Interviewer: The target is a PilZ domain-containing protein from Myxococcia: MPIRKEKWTLLQVPVTLEASRATHRLASIFVSPGGVFVPGSLVLEAGQPVVVRFAVDGRAIVAHTEVRRALSLDEAAARGVDPSTAGVELRLVRMEGDGSQVLAEHIRKVIMESGGPDG

The starting nanobody, numbered sequentially along its chain, is: QVQLVESVGGLVQPGDSLRLSCAASGPNLSNYAFAWFRQVPGKEREFVSHIIPGDNTGYADSVEGRFTISRDSAKRTVYLQMNTLAPEDTAAYYCAAKKVVIFDFDDFPRSYSWGQGTLVTVSS

This is the structural model for those sequences.
């Protein structure tokens, strides 16, 4: 079983991940009030700081995170969990400015508009 | 709900290539992740590849470098290009789709819509 249950909201915007060795550019991520999830095979080490930058409704978000865990696609398959959950989970350490409020408003809006996670 | 129909598979020889397609129908397909799974009779279904909105792709280690997943939104079709096929790639291949606007970990495999499957046989 996964260690943590989390509801993730898709965010399809340009995203920059600034890690110690490299900058990664993505066209989407998943977000929750407590973190950022990056699906795929990105290789990052637990505890590594990552700055995540994106915009929501024209408002810049800068999230200071650290890698909480990584789960490979093969590990997800071996555990029988949804392969879409394989990736890197980034724990939110702090947001600049009012970023947490901006993100929470967006998440609420998406939930209301979609009719729920499975609708 | 999304409906998925895989192309006809085939019988091929080791080293050959084959491209599978999956026609998807339904509303708001841009909010869906698509995946290919495969299953050998008597064994559990195995993840092959997925493509997440924003064209983020992932592959099982056993197929990485040989298989490529892609999508054509205008044609509402997902593809699996399978190169350098080997006998161990013989399986029924299933296209699957999951709405990913909001999700959690607990509903697999029920969170996916599944195609009927198509057989790929690689002779030994």
């Amino acid at each position: 079983m996964p260690i943590r249950k989390e509801k993730w909201t898709l965010l399809q915007v340009p995203v920059t991940l600034e890690a110690s060795r490299a900058t990664h550019r993505l066209a989407s991520i998943f977000v929750s009030p407590g973190g950022v999830f990056v699906p795929g095979s990105l290789v990052l080490e637990a505890g590594q700081p990552v700055v995540v930058r994106f915009a929501v409704d024209g408002r810049a978000i800068v999230a200071h995170t650290e890698v909480r865990r990584a789960l490979s696609l093969d590990e997800a398959a071996a555990r029988g969990v949804d392969p879409s959950t394989a990736g890197v989970e980034l724990r939110l350490v702090r947001m600049e400015g009012d970023g947490s409020q901006v993100l929470a408003e967006h998440i609420r809006k998406v939930i209301m508009e979609s009719g729920g996670p499975d609708g | 709900q999304v409906q998925l129909v895989e192309s006809v598979g085939g019988l091929v020889q080791p080293g050959d290539s084959l491209r599978l397609s999956c026609a998807a129908s339904g509303p708001n397909l841009s909010n869906y992740a698509f995946a290919w799974f495969r299953q050998v009779p008597g064994k559990e279904r195995e993840f092959v590849s997925h493509i997440i909105p924003g064209d983020n792709t992932g592959y099982a280690d056993s197929v990485e470098g040989r298989f490529t997943i892609s999508r054509d939104s205008a044609k509402r079709t997902v593809y699996l290009q399978m190169n350098t096929l080997a006998p161990e790639d013989t399986a029924a291949y299933y296209c699957a789709a999951k709405k990913v606007v909001i999700f959690d970990f607990d509903d697999f495999p029920r969170s996916y819509s599944w195609g009927q499957g198509t057989l790929v046989t690689v002779s030994s």

Where do they meet?

Designer: The nanobody's CDR3 runs along the target's Trp8 and Leu10 and reaches its Val81 to Pro83 stretch, while CDR2 lies against the target's Phe30 and Pro39. All structures and outcomes here are predictions, untested by experiment.

Interviewer: Which way does binding move with G58N+K98H+K99R?

Designer: The binder's Lys98 forms a salt bridge with target Asp82, while Gly58 and Lys99 only graze the target. Predicted binding deteriorates sharply. Asn58 meets the target's Gly40 and Leu73, but His98 loses the bridge and binder Phe108 leaves target Pro83. Losing the charge pair is a plausible cause.

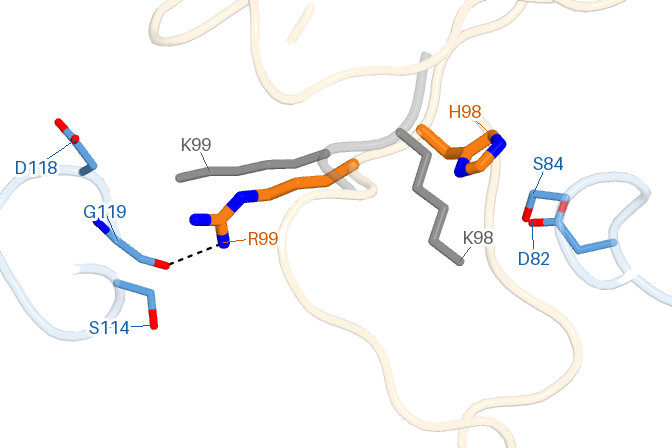
K99R and K98H near target Asp82, Ser84 and Gly119, with old side chains gray, new ones orange and target residues blue. Only one of the repeated predictions is pictured each time, with dashes for its possible hydrogen bonds; the discussion ignores those that don't recur across predictions.

Interviewer: What happens if we go with F103H+S111M?

Designer: In CDR3, Phe103 rests on the target's Trp8 and Phe30, and Ser111 brushes its Asp82. Modelled binding gets much weaker, with no reliable pose. Polar histidine may suit that aromatic patch poorly, but either replacement could be responsible.

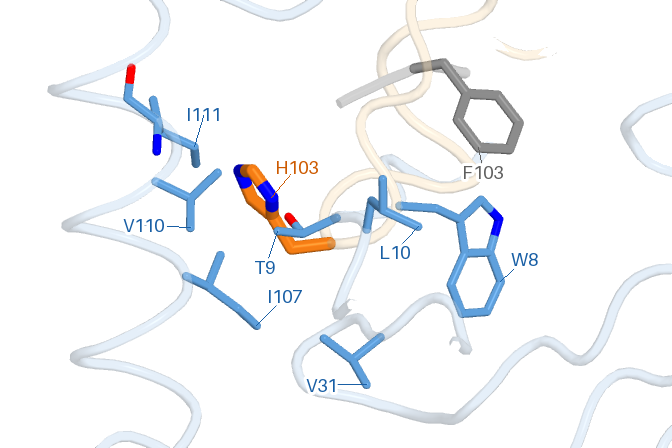
F103H laid onto the earlier pose, near target Trp8, Leu10 and Val110.

Interviewer: Could F105Y+D106P+Y112H boost binding?

Designer: Phe105 sits against target Trp8 and Thr85, Asp106 pairs with target Lys5, and Tyr112 hydrogen-bonds to target Asp82. Binding is predicted to fall steeply, and the placement becomes uncertain. Three CDR3 contacts change together, and proline may also distort the loop.

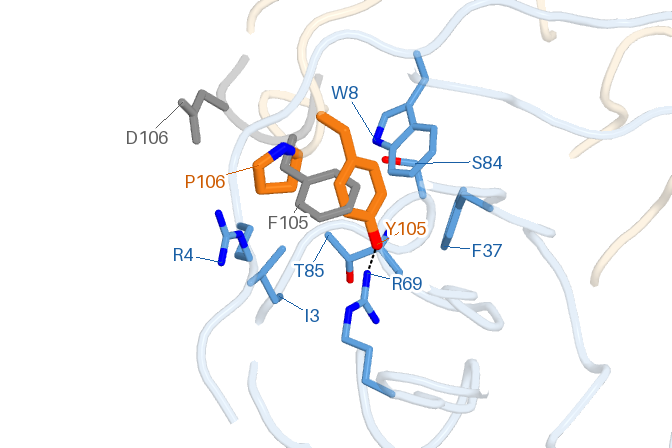
F105Y and D106P with target Ile3, Trp8, Phe37 and Thr85.

Interviewer: How does K99R+V101K rank against the starting design?

Designer: Lys99 skims the target's tail, and Val101 makes a backbone hydrogen bond with target Leu10. The variant ranks higher in predicted binding and becomes the current lead. Arg99 hydrogen-bonds to the backbone of target Gly119, while Lys101 keeps the Leu10 bond and reaches target Val110. Either addition could help. Arg99 also appears in the first variant, so it probably isn't the culprit there.

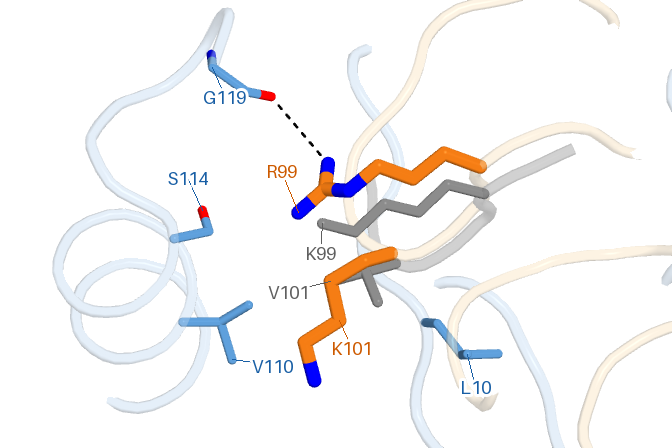
V101K and K99R with target Leu10, Val110 and Gly119.

Interviewer: Which direction does G54A+V100I+F108N take?

Designer: Gly54 lies loosely by target Ser28, Val100 touches target Phe30, and Phe108 covers the target's Val81, Asp82 and Pro83. Computed binding deteriorates greatly. Ala54 and Ile100 keep similar contacts, but Asn108 finds no steady partner, and the salt bridge to target Lys5 goes. The missing ring is my main suspect.

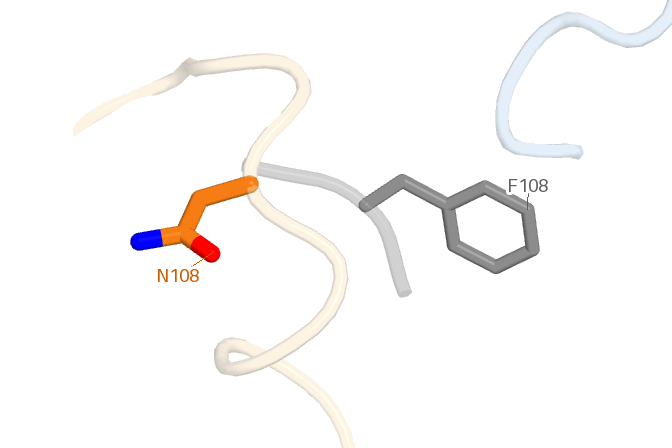
F108N with the earlier binder laid onto the new pose, where no target residue is close enough to draw.

Interviewer: And if we go with V100T alone?

Designer: Val100 leans on target Phe30, and with threonine the predicted binding gets weaker. The contact remains, but a hydroxyl replaces a methyl group, probably a poorer match for that nonpolar ring.

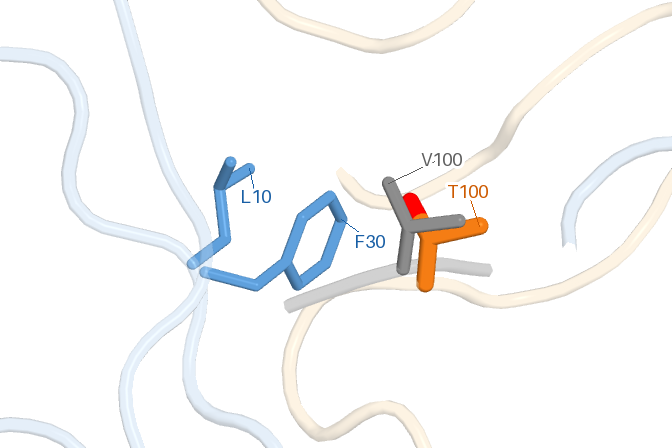
V100T beside target Leu10 and Phe30.

Interviewer: Could I102V+F108H strengthen binding?

Designer: Ile102 meets Val110 and Ile111 on a target helix, and Phe108 lies over the target's Pro83 loop. No, the prediction is a large reduction. Val102 keeps both partners and adds target Ser114, but His108 has no lasting contact, suggesting that a polar ring cannot stand in for phenylalanine.

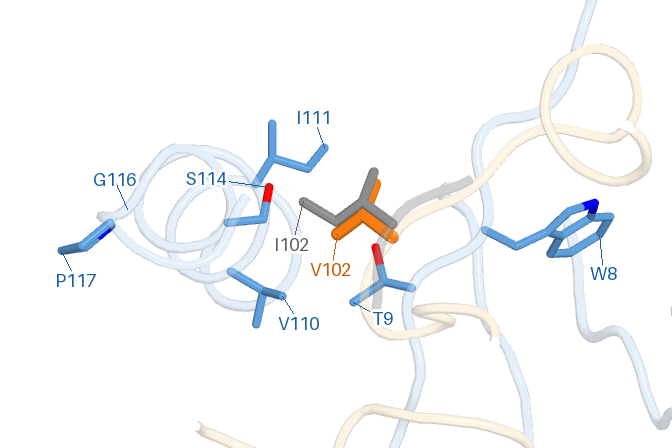
I102V with target Val110, Ile111 and Ser114.

Interviewer: Where does S30R+D104E+D106L rank?

Designer: In the current lead, CDR1's Ser30 grazes target Gln12, while Asp104 and Asp106 form salt bridges with target Lys7 and Lys5. Predicted binding ranks far below the lead. Arg30 adds little, Glu104 touches both lysines without a bridge, and Leu106 disengages. This basic patch probably needs well-placed negative charge.

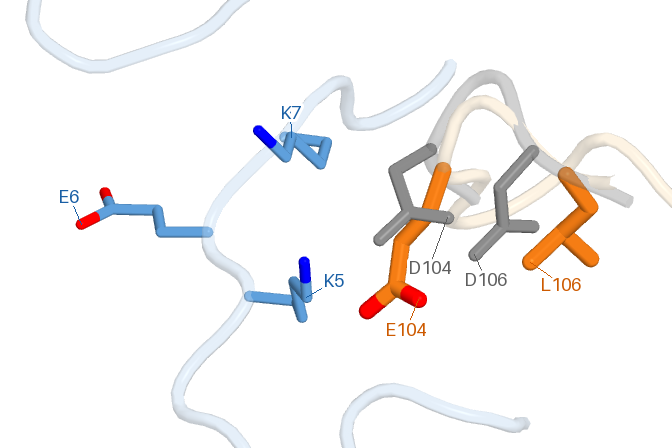
D104E and D106L with target Lys5, Glu6 and Lys7.

Interviewer: What direction does F108N give by itself?

Designer: It removes the ring from the target's Val81, Asp82 and Pro83. Modelled binding deteriorates severely, leaving no dependable pose. That one replacement could account for the earlier triple's loss, likely because a small amide cannot reproduce broad hydrophobic packing.

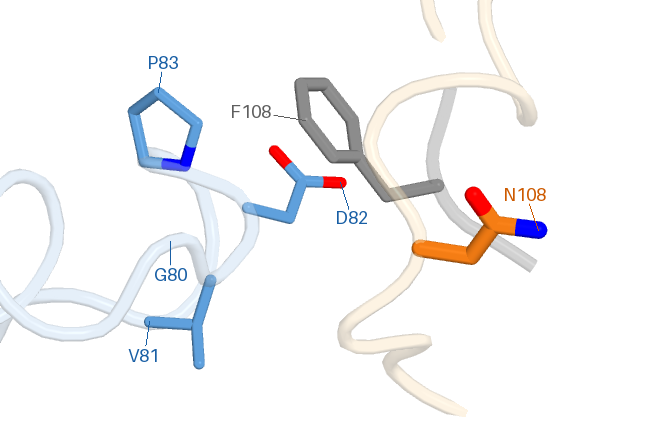
F108N by target Val81, Asp82 and Pro83.

Interviewer: What happens with I52Q?

Designer: Ile52 in CDR2 touches both Phe30 and Pro39 of the target. Binding is expected to weaken. Gln52 keeps only Pro39, so target Phe30 again seems to prefer nonpolar neighbors.

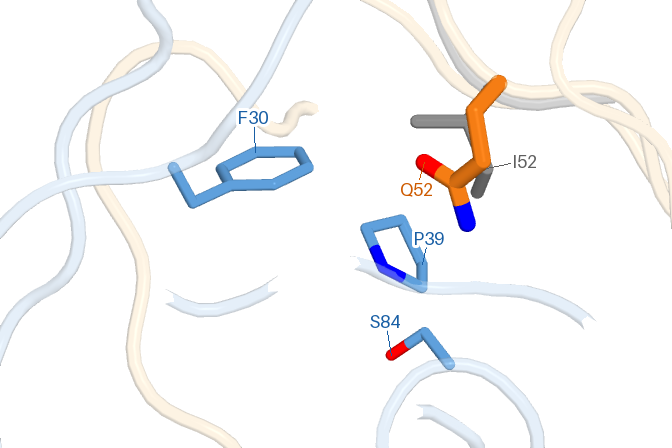
I52Q with target Phe30, Pro39 and Ser84.

Interviewer: Could F103M boost binding?

Designer: Phe103 lies against target Trp8 and Phe30, with a backbone hydrogen bond to Trp8. Yes, predicted binding rises, and this becomes the current lead. Met103 keeps that bond and the Phe30 contact, trading Trp8 packing for target Ser84, while binder Ile102 gains target Ser114. A flexible hydrophobic chain may fit better than a ring.

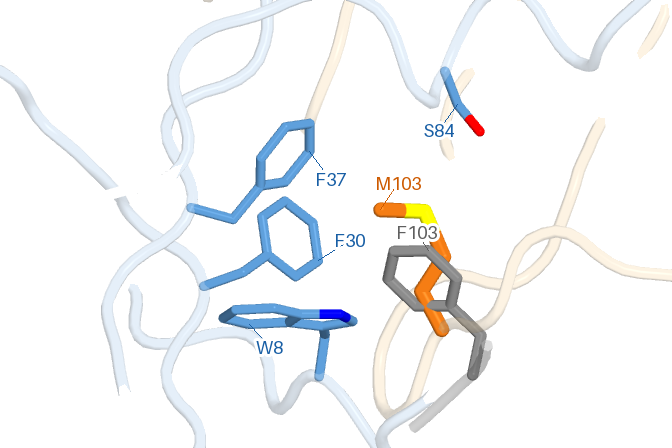
F103M among target Trp8, Phe30, Phe37 and Ser84.

Interviewer: How does N56V rank?

Designer: Asn56 in CDR2 hydrogen-bonds to the backbone of target Pro39. Predicted binding is about level, so the lead stays. Val56 loses that bond, and binder Asp61 loses one to target Asp74, while binder His50 gains target Pro83. The Asn56 bond seems dispensable, or its loss is offset.

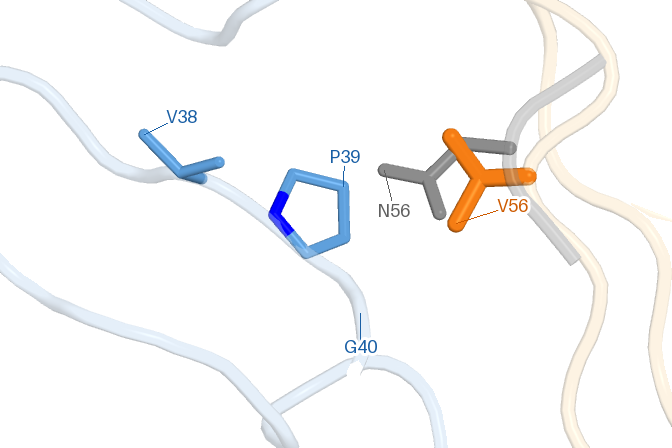
N56V beside target Val38, Pro39 and Gly40.

Interviewer: Which way does H50L+R99N+K101I move binding?

Designer: His50 skims target Leu73, Pro83 and Ser84, and Arg99 now only brushes the target's tail. Lys101 bonds to target Leu10 through its backbone and touches Val110. Computed binding improves, making this the current lead. Ile101 keeps both contacts and also packs against Leu10, Leu50 stays peripheral, and Asn99 lets go. Binder Ser30 and Thr57 gain backbone hydrogen bonds to target Gln12 and Ser41. Isoleucine plausibly suits its hydrophobic neighbors, though its contribution isn't isolated.

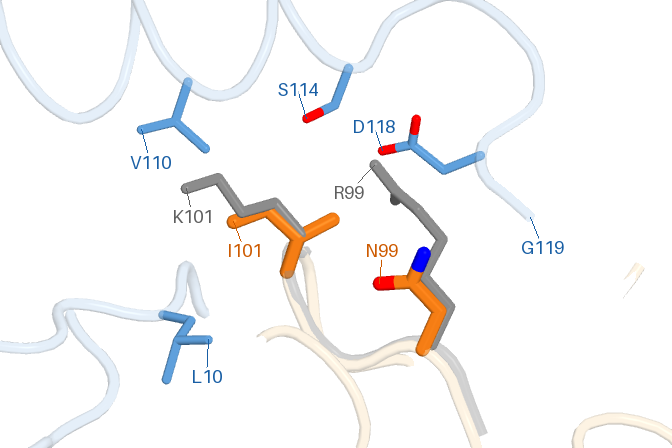
K101I and R99N with target Leu10, Val110 and Gly119.

Interviewer: What if we go with Y32H+D104N+F108G?

Designer: Tyr32 has no steady partner, Asp104 now only grazes target Asp82, and Phe108 still covers the target's Pro83 loop. Predicted binding gets weaker. His32 stays uninvolved, Asn104 meets target Lys7, and Gly108 hardly reaches the target. The lost ring probably matters, but the contacts don't explain why this drop is milder than the others involving position 108.

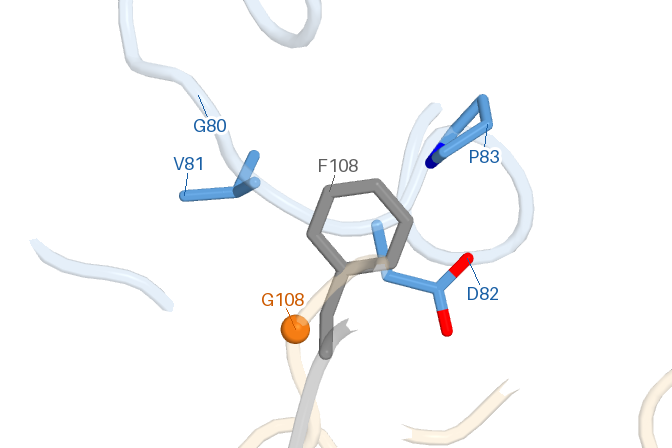
F108G next to target Val81, Asp82 and Pro83.

Interviewer: Could I52N+Y59A+F108I increase binding?

Designer: Ile52 spans target Phe30 and Pro39, Tyr59 brushes target Leu73, and Phe108 rests on the same loop. No, a large reduction is predicted. Asn52 loses Phe30, as glutamine does, Ala59 changes little, and Ile108 makes no stable contact. Hydrophobicity alone may be insufficient at 108, although the changes can't be separated.

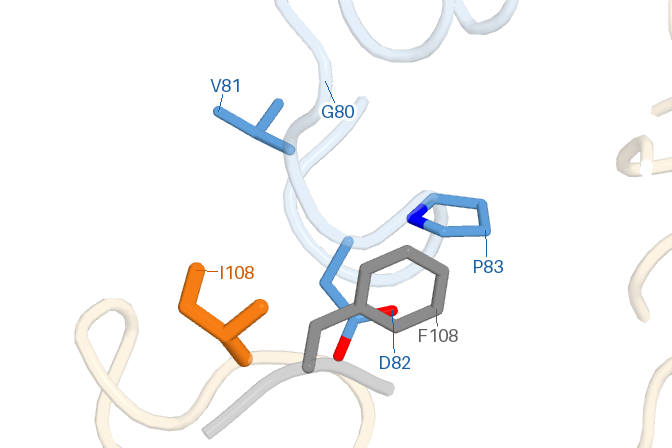
F108I alongside target Val81, Asp82 and Pro83.

Interviewer: Which design is best overall?

Designer: It carries H50L+K99N+V101I+F103M relative to the start, with far better predicted binding and a confidently modelled interface: QVQLVESVGGLVQPGDSLRLSCAASGPNLSNYAFAWFRQVPGKEREFVSLIIPGDNTGYADSVEGRFTISRDSAKRTVYLQMNTLAPEDTAAYYCAAKNVIIMDFDDFPRSYSWGQGTLVTVSS

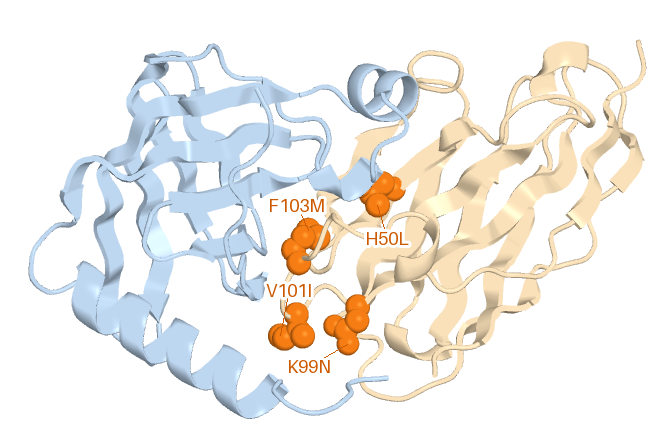
The final complex, target pale blue and binder pale orange, with side chains differing from the start as orange spheres.

Interviewer: So what does this target want?

Designer: The predictions favor phenylalanine at binder position 108, over the target's Val81 to Pro83, and nonpolar Ile52, Val100 and Met103 around target Phe30. They favor retaining the backbone bonds from binder positions 101 and 103 to target Leu10 and Trp8, probably with isoleucine at 101.

With less certainty, because these only change in combinations, they favor keeping the binder's Phe105 against target Trp8, Lys98 and Tyr112 at target Asp82, and Asp106 at target Lys5. Binder positions 56 and 99 look more tolerant. The changes to avoid are replacing Phe108, putting polar side chains against target Phe30, and breaking those two salt bridges.